Client: The target is a Trm112 family protein from Planctomycetia, or possibly one domain of it: MIHPQLLSILRCPTTQSQLQIADQAVIESVNVAIARGKMQSRVMETLTRPLDSGLVNADGSLLMPVYENIPDMNPDDAIDLEQLEQLDQKTTEGSE

The starting minibinder is: SPAEDERILAKITAADLRQIVSVFYKNLPYDNPRALRGLVKLSLKFVEQNPGDREAQSYADDFRDILARIDAIIAAAQ

Predicted complex (target, then binder):
């Protein structure tokens, strides 16, 4: 669990916007894509480790991965959630 | 704000201190070192207010080191 004050001072490394804890549905979708080798970091590195949770920026475009309750704020490790929209909308049967 | 600081202090736990220490060391250097500096100072105040909390006391040296490192980062960015 991330302390609320720590969350309040973290900022998206790209947009400088406030962060929120990502919805579980987003984390599950990202982890499915990671398991399939279909999710890349901002520097095009294919992710192999499932996320424990994540922090999403204000407009919902970027997800900062969280492992063992420790946010990774390196902009190179951020996840562009447009990947999720493109992958999940094409392959799912009833996504919202 | 002083009222916000007291609210934060009332809700801090020793586990929160561990997380703050870990986030700092994992994510150096940071885009927002001045904001993190504020939280580190509050964490040290929590340690000072809780001398009987052995876990909190165990992070005191880490927070002092972190504060010195944050000040160096801020100075280097100017």

Consultant: Every structure and binding effect we discuss is computed, not measured.

Client: I'm worried Glu4Phe in the binder might wreck binding. Should I be?

Consultant: Yes, binding is predicted to worsen. An acidic side chain in helix 1 becomes aromatic, but neither design can be placed reliably on the target, so contacts can't explain the drop. The start remains the current lead.

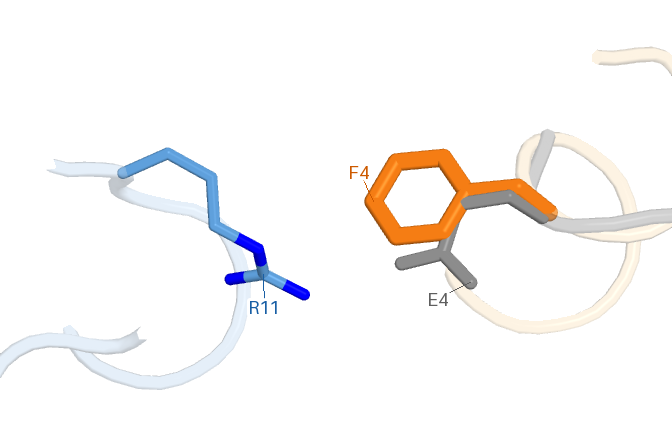
Glu4Phe near target Arg11, with the old binder laid onto the new pose (old side chain gray, new one orange, target residues blue). In every panel, a dashed line is a polar contact in that particular model; the text goes by what most predictions agree on, which may be fewer bonds.

Client: Relative to the current lead, is the Gln19Met variant a tighter or a looser binder?

Consultant: Looser, by prediction, so it is dropped. Methionine removes a hydrogen-bonding amide from helix 2, though the binding geometry is still too uncertain to name a lost partner.

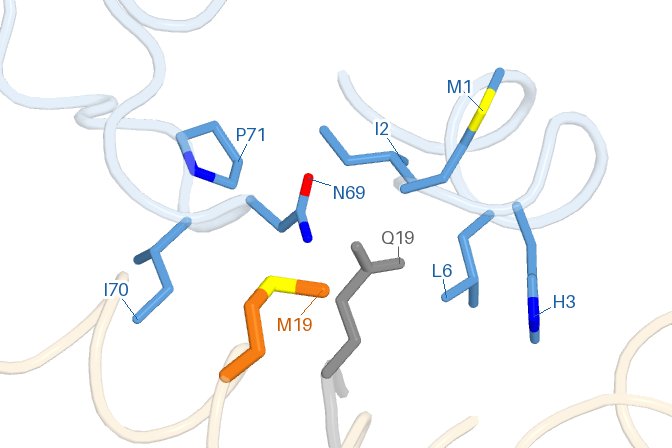
Gln19Met among target residues including Met1, His3, Leu6 and Asn69.

Client: If Asp31Ile were the only difference from the current lead, would binding remain the same?

Consultant: No, predicted binding increases greatly, and this becomes the current lead. The binder now has a well-defined placement, with its loop residue Ile31 just brushing target Leu10. So light a contact hardly explains the gain; removing a charge beside a hydrophobic patch may matter more.

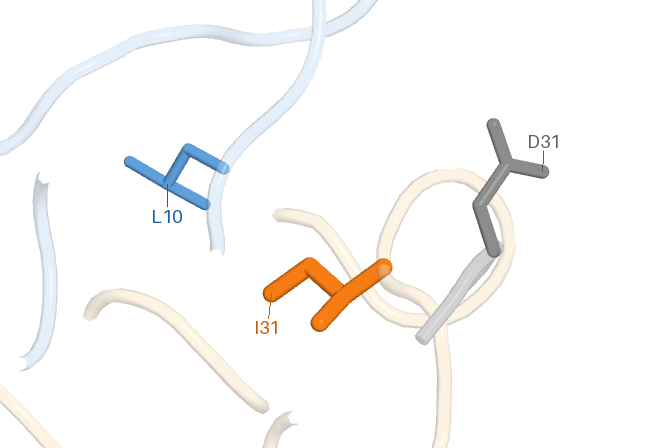
Asp31Ile near target Leu10, with the old binder laid onto the new pose.

Client: Is the Asp16Phe+Leu39Phe variant worse at binding than the current lead?

Consultant: Yes, it is predicted to be worse. Binder Phe16 keeps the aspartate's contact with target His3 and adds Leu6. Binder Phe39 keeps target Gln5 but trades Leu6 for Ile9, while binder Ile8 loses Gln5. The rings may fit awkwardly together, but neither can be blamed alone.

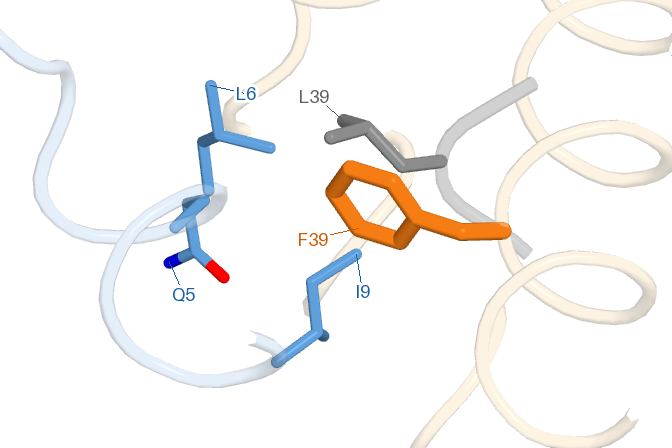
Leu39Phe with target Gln5, Leu6 and Ile9.

Client: Should I worry that Ser22Arg might hurt binding?

Consultant: No, it seems to leave modelled binding alone. Arginine rests against target Ile70, as serine does, and adds a salt bridge to target Glu68. Water may compete for those charges, leaving little net benefit. The current lead keeps serine.

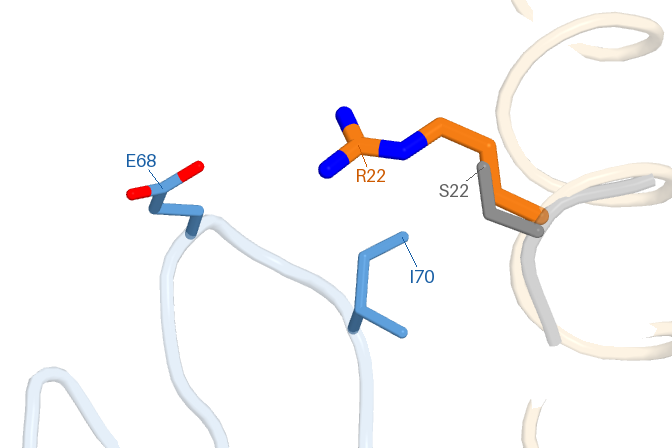
Ser22Arg with target Glu68 and Ile70.

Client: Does Tyr30Ile make a tighter or a looser binder?

Consultant: A far looser one, by prediction. Tyr30, in binder helix 2, lies against target Met73, Asn74 and Pro75, whereas isoleucine no longer reaches Pro75. Aromatic rings pack well against proline, and a shorter, branched side chain probably can't cover this surface. Tyrosine stays.

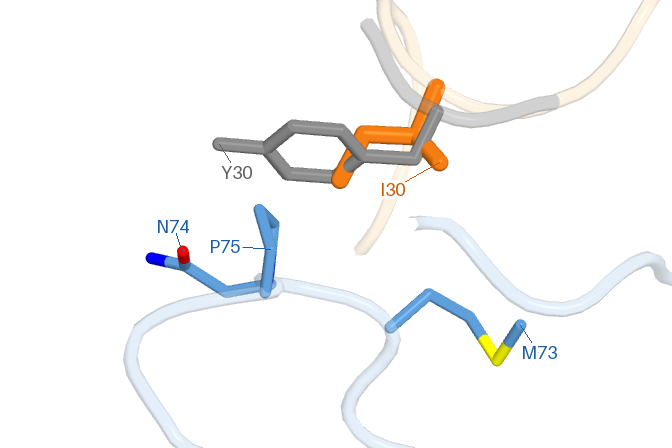
Tyr30Ile with target Met73, Asn74 and Pro75.

Client: With Ile8Glu as the only difference, would binding remain the same?

Consultant: Yes, it is expected to stay about the same. Ile8, in binder helix 1, sits against target Gln5, which glutamate only grazes. That contact apparently contributes little, and the edit isn't carried forward.

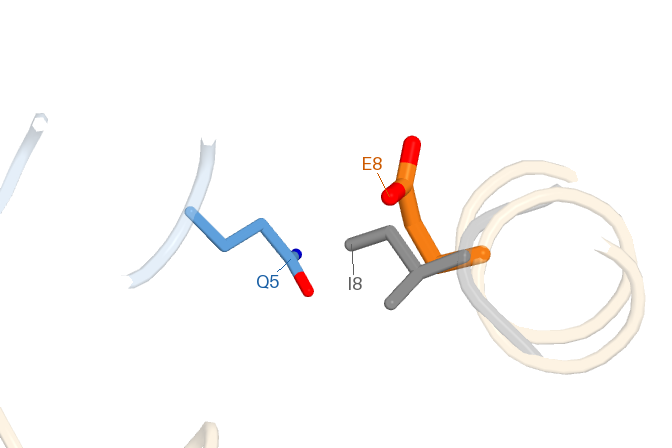
Ile8Glu beside target Gln5.

Client: Is Ile12Met+Ala35Pro worse at binding than the current lead?

Consultant: No, it's predicted to be better, and both edits are kept. Binder residue 12 still only skims target His3, and Pro35 meets target Ile9 as alanine does. Elsewhere, binder Ile31 gains target Met73. Proline might steady the early part of helix 3, but its effect can't be separated from methionine's.

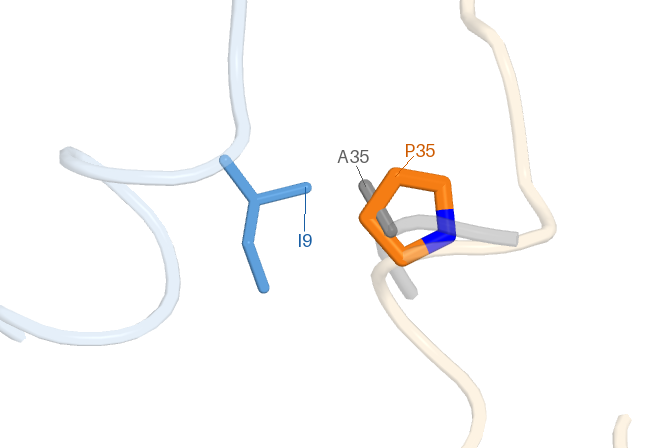
Ala35Pro beside target Ile9.

Client: I'm worried Leu39Phe on its own might spoil binding. Should I be?

Consultant: No, computed binding is about unchanged. The ring keeps leucine's contacts with target Gln5 and Leu6 and adds His3 and Ile9. However, binder Tyr30 loses its hydrogen bond to target Asn74, binder Leu36 loses Ile9, and binder Ile31 shifts from target Met73 to Leu10. Gains and losses plausibly cancel, and Leu39 stays.

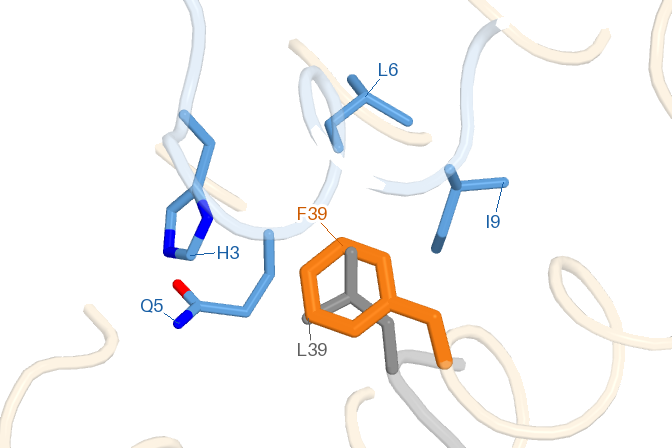
Leu39Phe with target His3, Gln5, Leu6 and Ile9.

Client: Relative to the current lead, is Leu36Trp tighter or looser?

Consultant: Tighter, according to the prediction, so it becomes the current lead. From helix 3, leucine contacts target Ile9, while tryptophan reaches Leu6 as well. Covering more of that hydrophobic helix face may be one way to improve the fit, even though binder Ile31 loses target Met73.

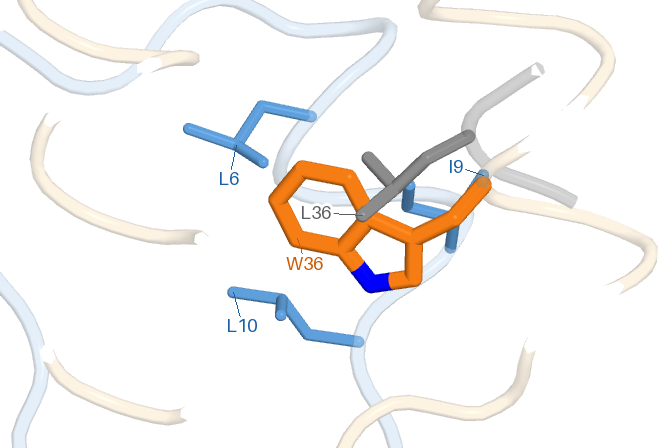
Leu36Trp with target Leu6, Ile9 and Leu10.

Client: If Asn27His+Trp36Ile were the only difference, would binding remain the same?

Consultant: No, predicted binding falls sharply, so neither edit is kept. Binder Asn27 hydrogen-bonds to the target backbone at Pro71 and Met73; histidine touches Asp72 and Met73 but keeps only the Pro71 bond. Binder Ile36 holds target Ile9 but gives up Leu6. Binder Val23 and Lys26 also lose target Ile70, and Lys26 loses Asp72, though binder Ile31 gains Leu10. A loosened hold on the target loop is a plausible cause, but either edit could contribute.

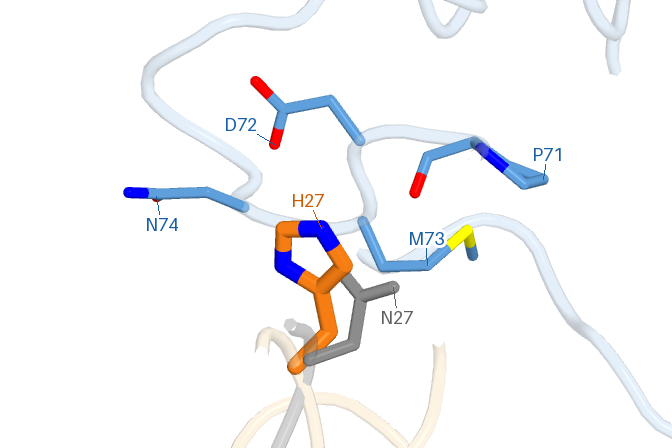
Asn27His with target Pro71, Asp72, Met73 and Asn74.

Client: Is the Val23Leu+Lys26Ile variant worse at binding than the current lead?

Consultant: Yes, it is modelled as worse and is set aside. Binder Val23 nestles among target Leu6, Ile70 and Pro71; leucine trades Ile70 for Leu10. Binder Lys26 lies along target Ile70 and Asp72, whereas isoleucine merely brushes Ile70. Binder Ile20 gains target Leu6, and binder Leu39 loses Ile9. Together, the edits seem to sacrifice useful packing around Ile70.

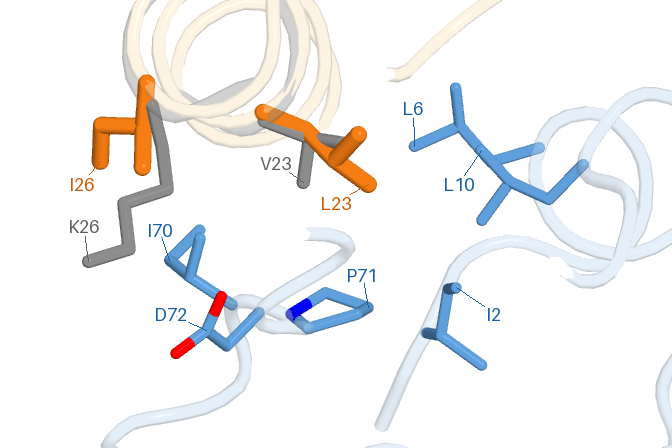
Val23Leu+Lys26Ile with target residues including Leu6, Leu10, Ile70 and Asp72.

Client: Should I be worried about Val23Lys+Leu39Ile?

Consultant: Yes, binding is predicted to worsen greatly, and the variant has no dependable placement. In the current lead, which stands, Leu39 meets target Gln5, Leu6 and Ile9, and Val23 has hydrophobic target neighbours. Burying lysine's charge among them is probably costly, although the isoleucine may also contribute.

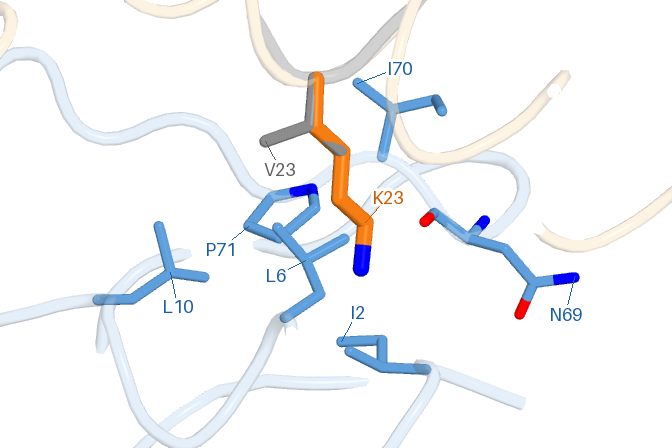
Val23Lys near target Leu6, Ile70 and Pro71, with the variant laid onto the earlier design's pose.

Client: Is Asp16Glu+Gln19Met a tighter or a looser binder than the current lead?

Consultant: Far looser, the prediction says, so it is dropped. Binder Glu16 keeps contact with target His3 and adds a hydrogen bond to it. Binder Met19 preserves packing with target Ile2 and Leu6 but loses glutamine's hydrogen bonds to the backbone of Met1, His3 and Asn69. Since Gln19Met alone also sets back the starting design, that amide probably matters.

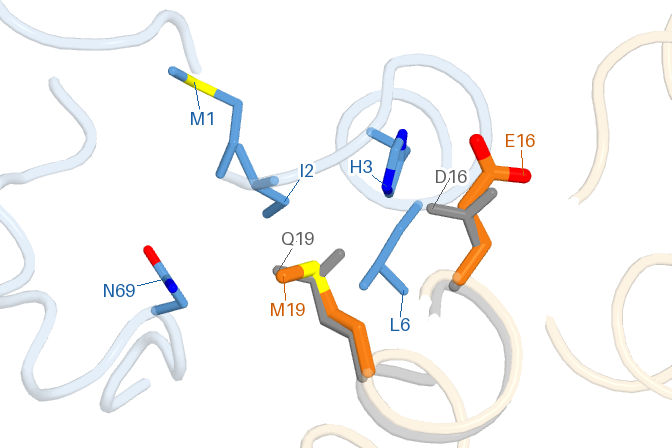
Asp16Glu+Gln19Met with target Met1, Ile2, His3, Leu6 and Asn69.

Client: Would binding remain the same with Ile8Thr+Val23Met?

Consultant: No, it is expected to drop steeply, and the current lead stands. Binder Thr8 stays against target Gln5 and adds a hydrogen bond. Binder Met23 keeps valine's partners and adds target Leu10. Again binder Ile20 gains target Leu6 while binder Leu39 loses Ile9. These contacts don't readily explain the drop, though a longer residue 23 might disturb how the helices sit.

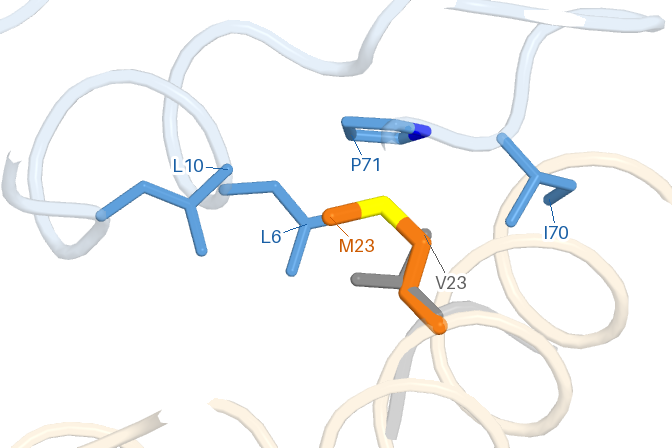
Val23Met with target Leu6, Leu10, Ile70 and Pro71.

Client: Is Asn32Pro+Trp36Gly worse at binding than the current lead?

Consultant: No, it's predicted to be better, and both edits are kept. In the binder's loop, Asn32 has no consistent partner, whereas proline rests against target Arg11. Binder Gly36 loses target Leu6 and scarcely reaches Ile9, but binder Ile20, Phe24 and Ile31 gain Leu6, Ile9 and Leu10, respectively. Binder Lys26 loses target Ile70, and Tyr30 its hydrogen bond to Asn74. Proline may stiffen the loop while other side chains take over tryptophan's surface, but neither edit is isolated.

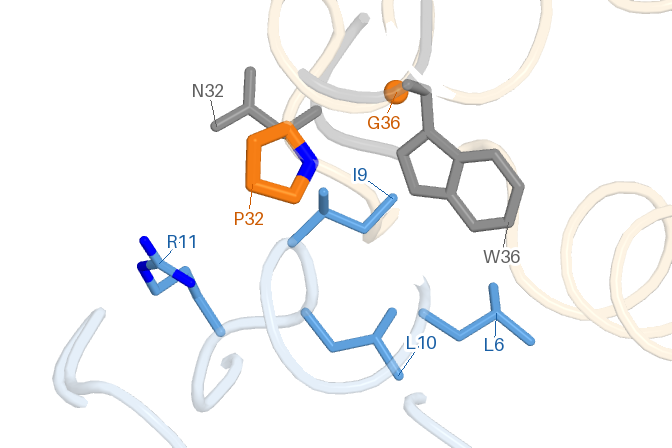
Asn32Pro+Trp36Gly with target Leu6, Ile9, Leu10 and Arg11.

Client: Which design is best overall?

Consultant: That one, which is Ile12Met+Asp31Ile+Asn32Pro+Ala35Pro+Leu36Gly relative to the start. It is predicted to bind far better than the start, with a confidently modelled interface.

Its sequence is: SPAEDERILAKMTAADLRQIVSVFYKNLPYIPPRPGRGLVKLSLKFVEQNPGDREAQSYADDFRDILARIDAIIAAAQ

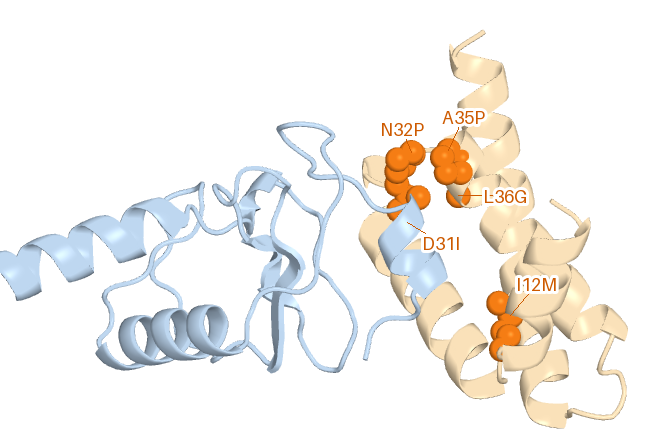
The final complex, with the target pale blue, the binder pale orange and side chains that differ from the start as orange spheres.

Client: So what does this target want from a binder?

Consultant: The predictions favor hydrophobic cover for target Leu6, Ile9, Leu10 and Ile70, flanked by hydrogen bonds to the target's backbone. Binder helix 2 carries most of the interface: amides at Gln19 and Asn27 for those bonds, a compact hydrophobic Val23, and an aromatic Tyr30 reaching target Pro75. Binder Ile20, Phe24 and Leu39 add nonpolar packing, while Lys26 lies beside target Asp72.

They also favor isoleucine over aspartate at binder position 31, and designs with prolines at 32 and 35, though each proline arrives with another edit. Position 36 has no simple size rule, since both tryptophan and glycine appear in improved variants.

They argue against losing the Gln19 amide or the Tyr30 ring and, from paired edits only, against replacing Asn27 or putting a longer or charged side chain at 23. Extra contacts alone, such as Arg22's salt bridge or Phe39's wider reach, need not improve predicted binding.